# Minibinder variants against a Nannocystis quinol monooxygenase

The target is a quinol monooxygenase from Nannocystis, or possibly one domain of it.

Target sequence: MAIRQVITFRVQRGAAQAFIDGFGPIIDKVRGEDGCEQYELFVGHSDPDLLVMLERWRDVAAMQGALAKHYKGPDDPSVAFFRLVEGPPTRERYEV

Starting minibinder, 88 residues: STLDMSDEEFEKDFKLLQEEAIKEEDLGKIIDFLMLYARYKENPKILAAIVSALKKILKAWGEDPELKEAAEAYREFYEKVLEELKKQ

Backbone model:
Amino acid sequence: MAIRQVITFRVQRGAAQAFIDGFGPIIDKVRGEDGCEQYELFVGHSDPDLLVMLERWRDVAAMQGALAKHYKGPDDPSVAFFRLVEGPPTRERYEV
Amino acid sequence: STLDMSDEEFEKDFKLLQEEAIKEEDLGKIIDFLMLYARYKENPKILAAIVSALKKILKAWGEDPELKEAAEAYREFYEKVLEELKKQ
């Protein structure tokens, strides 16, 4: 069953560009994974510290396999930009 | 909730995140734990909470073959956070 996820990040004031620049290389790699149909980051039109990730996956297994390759642990490059996020992101998942 | 909240409020919100991750069997929650680690990696209380949550998730998922790759990713994360906690 195909999956859409909408993930909302609130970043520290003024940190959006650093977050985008840090996340970009990982986003590019995840887009190349089998079963990834969309993996895109957007900046809020009215709130520059609000960012939304729009994801679409062929199925849950494809999503889990791809994310497991690119988000591994404390030594992961993502730690450098994820530290800019204030609070837990929100996550909404839909069957498509 | 913001990461500038009191330690007590943070621990309450974190426990809810942990319970949701276990119930939903949602690999996406590893990203949430990475964000918490990245923000609070110098706070041993929060690291201990992350370790405890990851251990519970691994126990809940460990026998499901469809979650094998997720469990491996969470185990690697668990082991690294535990090592960081021991240094503090």
């Amino acid at each position: 069953m195909a999956i859409r996820q909408v993930i909302t990040f609130r970043v520290q004031r003024g940190a959006a560009q650093a977050f985008i620049d840090g996340f970009g290389p990982i986003i590019d790699k995840v887009r190349g994974e089998d079963g990834c149909e969309q993996y895109e980051l957007f900046v809020g039109h009215s709130d520059p510290d609000l960012l939304v990730m729009l994801e679409r996956w062929r199925d849950v297994a494809a999503m889990q396999g791809a994310l497991a390759k690119h988000y591994k642990g404390p030594d992961d490059p993502s730690v450098a930009f994820f530290r800019l996020v204030e609070g837990p992101p929100t996550r909404e998942r839909y069957e498509v | 909730s913001t990461l500038d909240m009191s330690d007590e409020e943070f621990e309450k919100d974190f426990k809810l995140l942990q319970e949701e991750a276990i119930k939903e069997e949602d690999l996406g929650k590893i990203i949430d734990f990475l964000m918490l680690y990245a923000r609070y990696k110098e706070n041993p209380k929060i690291l201990a909470a992350i370790v405890s949550a990851l251990k519970k998730i691994l126990k809940a998922w460990g026998e499901d073959p469809e979650l094998k790759e997720a469990a491996e990713a969470y185990r690697e994360f668990y082991e690294k956070v535990l090592e960081e906690l021991k240094k503090q």

The site is a hydrophobic surface formed by target Phe9, Tyr71, Pro74, Phe82, Val85 and Pro89, bordered by Arg83, Arg91 and Arg93. The starting binder covers it with helix 2, while helix 4 meets the loop around target Pro74. All structures and outcomes here are computed predictions, and none has been measured in a lab.

## 1. L27S and L34R

With L27S and L34R in helix 2, the variant is less likely to bind than the start, by the model. Originally, binder Leu27 rests against target Gln64 and Ala68, and binder Leu34 against target Gly73 and Phe82. Polar replacements probably weaken this packing, though the variant cannot be placed reliably.

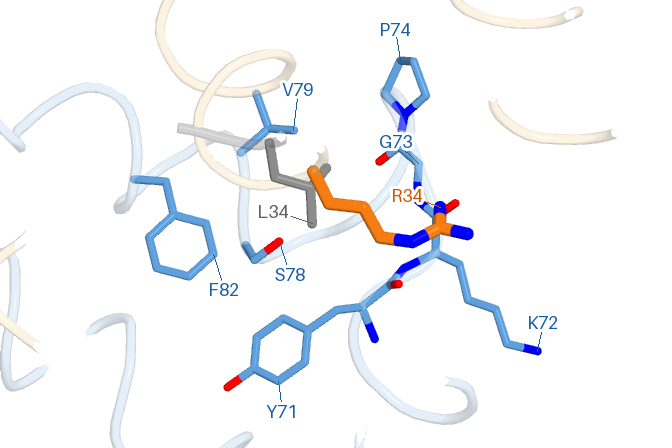
L34R, laid onto the earlier design's pose, with the old side chain gray, the new one orange and target residues including Gly73 and Phe82 blue. These views use one predicted model apiece and draw its polar contacts as dashes; the text counts only contacts that most of the models share.

## 2. T2K and K41W

The loop substitutions T2K and K41W lower the predicted chance of binding. In the start, binder Thr2 grazes target Gly87, and binder Lys41 lies near the similarly charged target Arg83. Tryptophan would remove that repulsion but adds bulk. With no dependable pose, the cause of the decline is unclear.

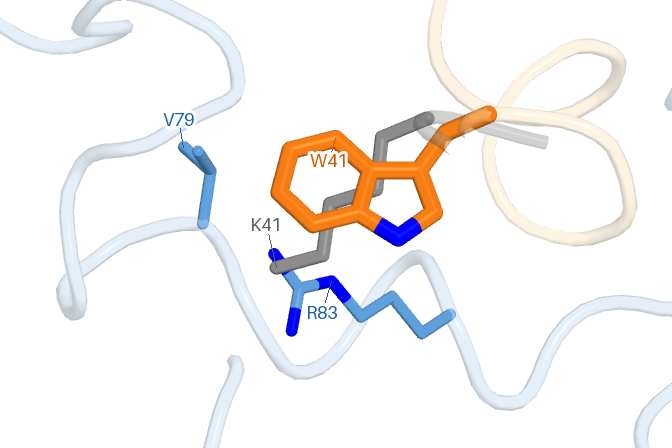
K41W beside target Val79 and Arg83.

## 3. K29R, D32L and E76F

The model rates a variant with K29R, D32L and E76F as less likely to bind. In helix 2, arginine keeps a positive charge near target Arg91, while leucine cannot form binder Asp32's salt bridge to that residue. Binder Glu76, in helix 4, only brushes target Lys72. The new arrangement is uncertain, and no single substitution can be blamed.

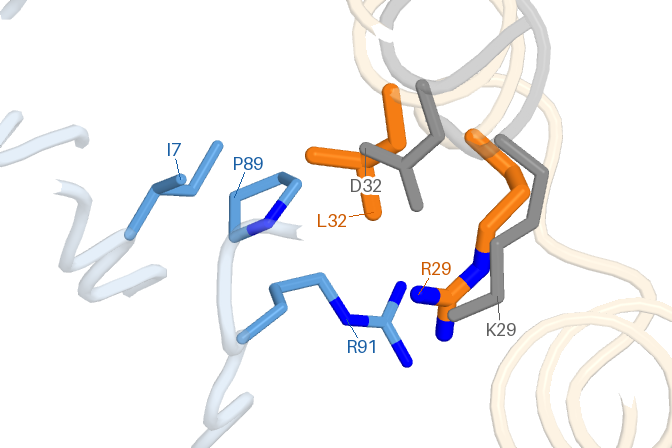
D32L and K29R with target Ile7, Pro89 and Arg91.

## 4. I30E and K80Y

Pairing I30E with K80Y makes binding less likely in the prediction. Binder Ile30 in helix 2 starts without a stable target contact, and binder Lys80 in helix 4 leans on target Pro74. A charge among helix 2's hydrophobic residues may be costly, but there is no trustworthy pose to confirm it.

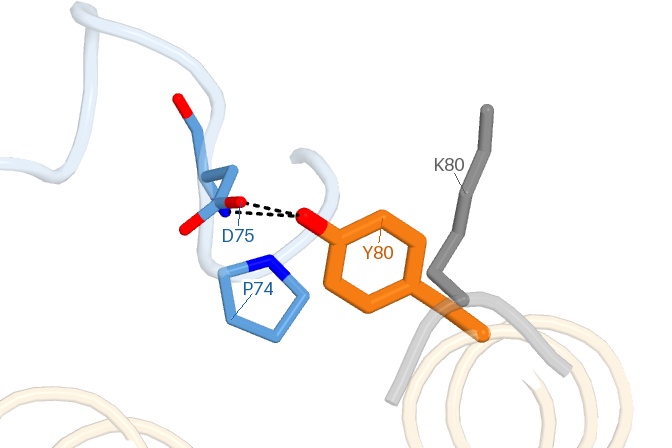
K80Y next to target Pro74 and Asp75.

## 5. D32Y and E76Y

D32Y and E76Y leave the modelled likelihood of binding about the same, so the start remains the best design so far. Neither tyrosine can be located with confidence. Since tyrosine cannot reproduce binder Asp32's salt bridge to target Arg91, that bridge seems either dispensable here or offset by something the rings provide.

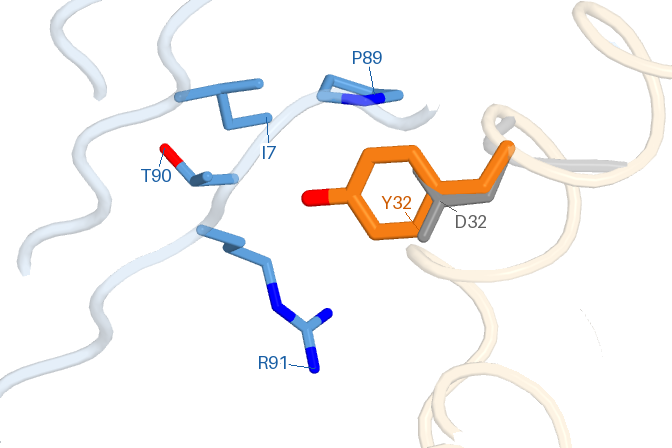
D32Y among target Ile7, Pro89, Thr90 and Arg91.

## 6. I31F, M35I and Y37N

Three helix 2 substitutions, I31F, M35I and Y37N, give a variant predicted to be less likely to bind. The original side chains cover much of the hydrophobic surface, including target Tyr71, Pro74 and Phe82. Asparagine may be too small and polar to replace binder Tyr37 against target Pro74 and Val79, but the pose is unresolved and the effects cannot be separated.

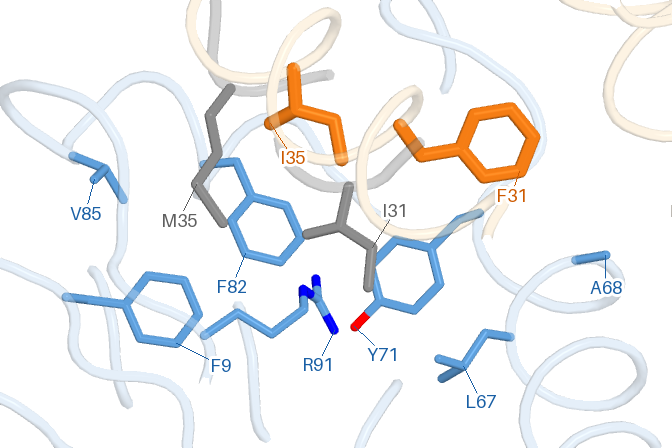
M35I and I31F with target residues including Phe9, Tyr71, Phe82 and Val85.

## 7. M35L and K80R

Binding is less likely with M35L and K80R, according to the model. Binder Met35 sits among target Phe9, Phe82, Val85 and Pro89, and binder Lys80 meets target Pro74. Both substitutions preserve chemical character, so shape may matter at one or both positions, although the new contacts are unknown.

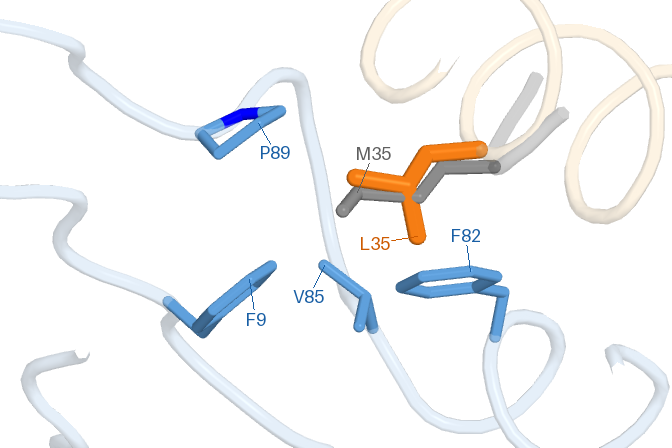
M35L with target Phe9, Phe82, Val85 and Pro89.

## 8. L27K, K29I and E76F

Together, L27K, K29I and E76F reduce the computed likelihood of binding. Isoleucine removes a positive charge near target Arg91, but lysine adds one where binder Leu27 lay against target Gln64 and Ala68. As in variant 1, losing that leucine may hurt, though neither variant isolates it or yields a reliable pose.

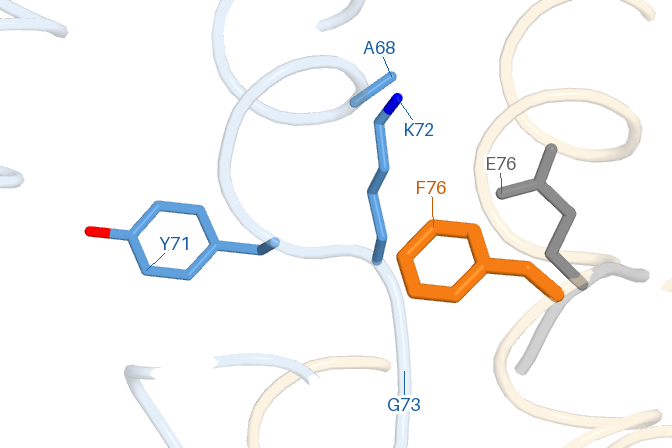
E76F, laid onto the earlier design's pose, with target Ala68, Tyr71, Lys72 and Gly73.

## 9. M35I and A70V

With M35I and A70V, the variant is far more likely to bind, by the model, and becomes the best design so far. Binder Ile35 meets the same partners as methionine: target Phe9, Phe82, Val85 and Pro89. In helix 4, binder Val70 lightly touches target Gln64, where alanine had no lasting contact. Binder Leu27 gains a backbone hydrogen bond to target Gln64 and packing against target Leu67.

The stiffer isoleucine may seat helix 2 better, or valine may steady the binder near target Gln64. M35I also appears in the unsuccessful variant 6, so the accompanying substitutions matter.

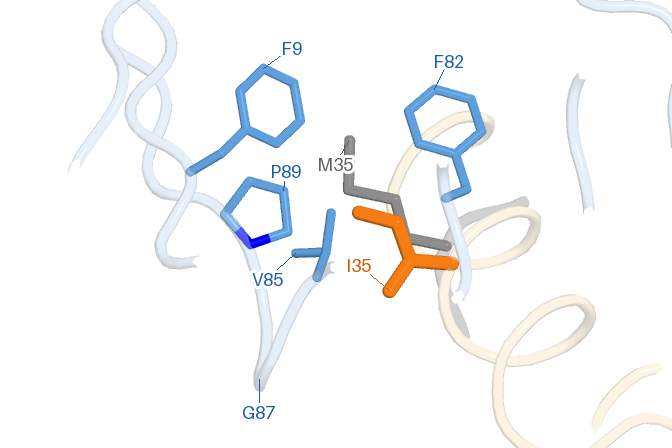
M35I amid target Phe9, Phe82, Val85 and Pro89.

## 10. I35V and E76L

I35V and E76L make predicted binding less likely than for variant 9. Binder Val35 keeps target Phe82, Val85 and Pro89 but no longer reaches Phe9. Binder Leu76 only skims target Lys72, as glutamate did. The shorter side chain at position 35 is therefore the more plausible cause.

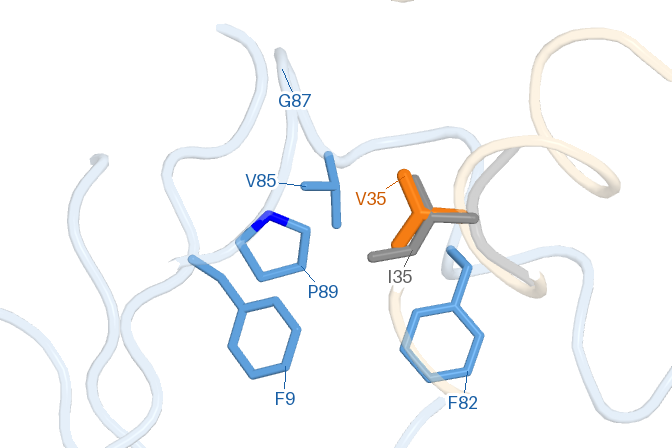
I35V facing target Phe9, Phe82, Val85 and Pro89.

## 11. E25K and A73L

The model finds binding more likely with E25K and A73L, and both carry forward. In helix 4, binder Leu73 lies against target Tyr71, whereas alanine only grazed target Ala68. Binder loop residue 25 loses its faint contact with target Gln64.

The pose shifts, bringing binder Phe10 and Asp13 onto target Pro88 and binder Glu24 onto target Arg93. Binder Ile31, Leu34 and Tyr37 lose target Tyr71, Gly73 and Val79, respectively. The gain could reflect this repositioning as much as either new side chain.

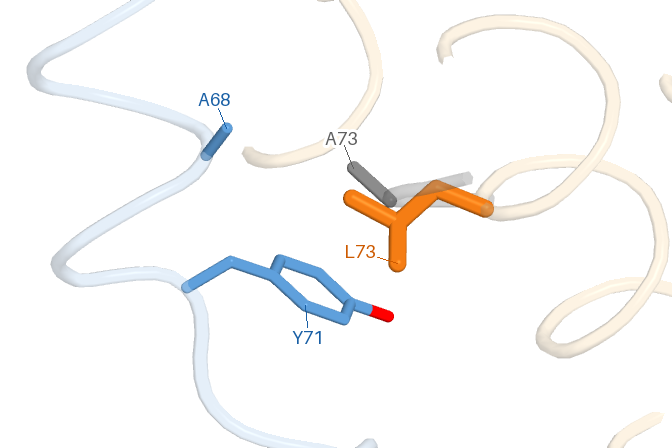
A73L beside target Ala68 and Tyr71.

## 12. R39V and F77I

A variant carrying R39V and F77I is less likely to bind than variant 11, by the model. Binder Arg39 in helix 2 runs along target Arg83, Val85 and Glu86, forming a salt bridge with the last. Valine hardly reaches this surface, and binder Phe10 and Asp13 leave target Pro88. Binder Ile77 retains phenylalanine's contact with target Pro74, which suggests that losing the arginine matters more.

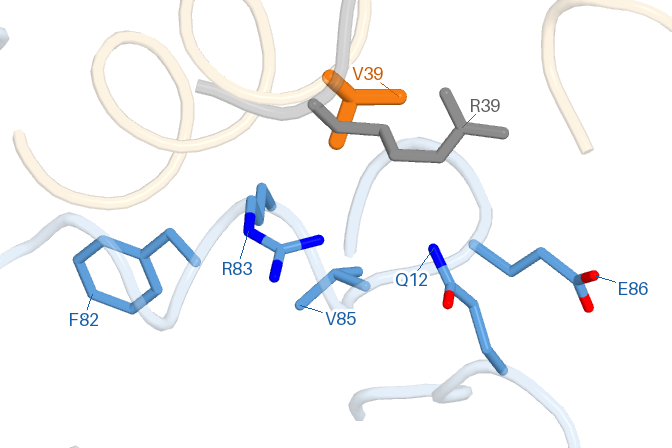
R39V with target residues including Arg83, Val85 and Glu86.

## 13. L17F and R39E

The predicted chance of binding falls sharply with L17F and R39E. Binder residue 17, in helix 1, has no persistent target contact before or after. Binder Glu39 loses all of arginine's contacts, plausibly because target Glu86 repels it. The binder moves, giving up packing against target Pro88 and Arg93.

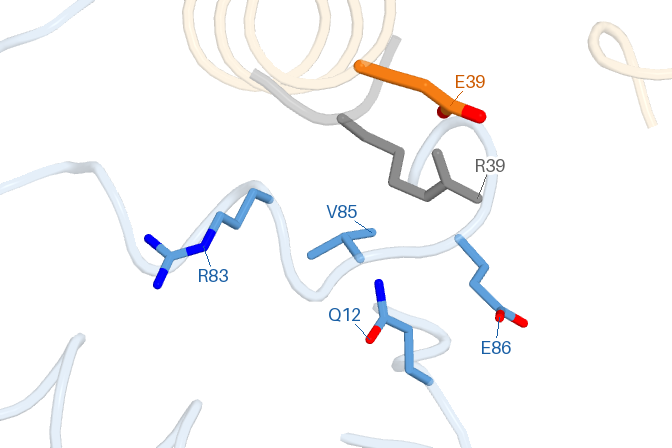
R39E with target Gln12, Arg83, Val85 and Glu86.

## 14. I31F, L73A and Y74F

I31F, L73A and Y74F raise the modelled likelihood of binding, and this variant replaces variant 11 as the best design so far. Binder Phe31 keeps target Leu67 and Phe82 and adds Tyr71, which the restored binder Ala73 only brushes. Binder residue 74, in helix 4, stays off the target. Elsewhere, binder Thr2 gains hydrogen bonds to target Asp49 and binder Leu17 reaches target Pro88, while binder Asp32 loses packing against target Arg91.

The larger ring may take over the role of binder Leu73. However, I31F is never tested alone and is also part of variant 6, which fares worse than the start.

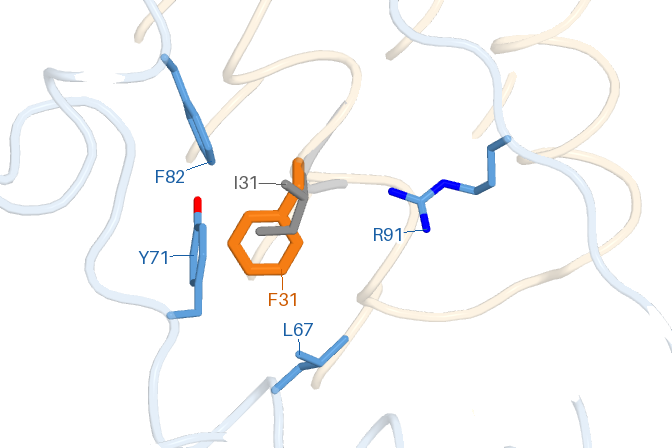
I31F among target Leu67, Tyr71, Phe82 and Arg91.

## 15. E24N and K29L

With E24N and K29L, the model makes binding far less likely. Binder Glu24, in a loop, forms a salt bridge with target Arg93, whereas neutral asparagine holds no steady contact. Binder Leu29 still lies against target Arg91 and removes a like charge near target Arg93. The pose shifts, and binder Thr2 loses its hydrogen bonds to target Asp49. The broken salt bridge may outweigh any relief from repulsion.

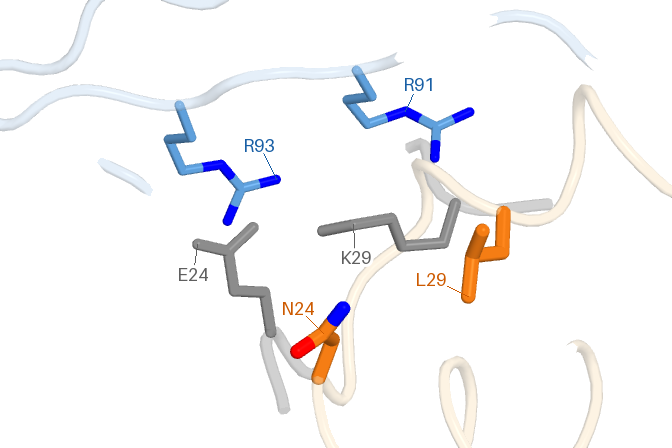
K29L and E24N with target Arg91 and Arg93.

## 16. M5L and F10L

M5L and F10L leave the design less likely to bind than variant 14, by the model. Binder Met5, in the opening loop, and Phe10, in helix 1, both cover target Gly87 and Pro88. Neither leucine maintains contact, and binder Thr2 and Leu17 lose target Asp49 and Pro88, respectively. Leucine may lack the reach or flat face that suits this target loop.

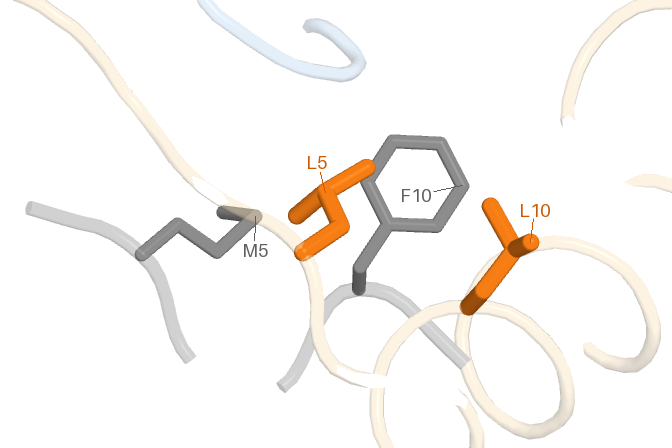
M5L and F10L, with the old binder laid onto the new pose.

## The final design and what the target favors

Variant 14 is the best overall and is predicted to be far more likely to bind than the start, with a confidently modelled interface. It carries E25K, I31F, M35I, A70V and Y74F.

Final sequence: STLDMSDEEFEKDFKLLQEEAIKEKDLGKIFDFLILYARYKENPKILAAIVSALKKILKAWGEDPELKEVAEAFREFYEKVLEELKKQ

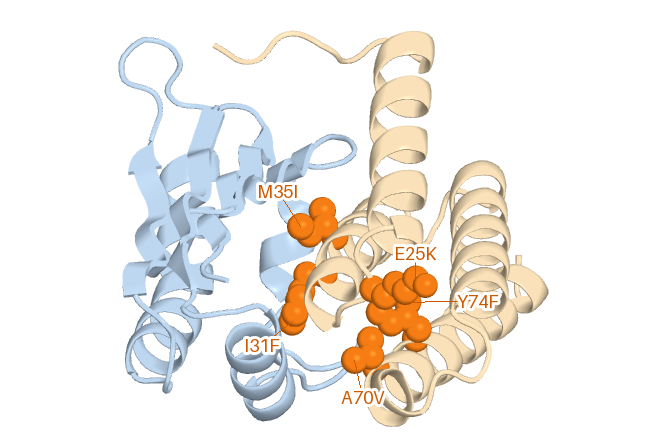
The final complex, with the target pale blue, the binder pale orange and side chains that differ from the start as orange spheres.

The predictions favor a hydrophobic face on binder helix 2, although every substitution is judged in combination with others. Binder position 35 suits isoleucine, which reaches target Phe9, and position 31 suits an aromatic ring against target Leu67, Tyr71 and Phe82. Binder Leu27, Leu34 and Tyr37 extend this face. Beside it, binder Phe77 and Lys80 meet target Pro74, and binder Met5 and Phe10 cover target Gly87 and Pro88.

At the rim, the predictions favor complementary charges: binder Arg39 for target Glu86, and binder Glu24 for target Arg93. The case for binder Asp32's bridge to target Arg91 is weaker. They disfavor variants that neutralize binder position 24, remove or reverse the charge at 39, put polar side chains on the hydrophobic face, or place valine at 35 or leucines at 5 and 10.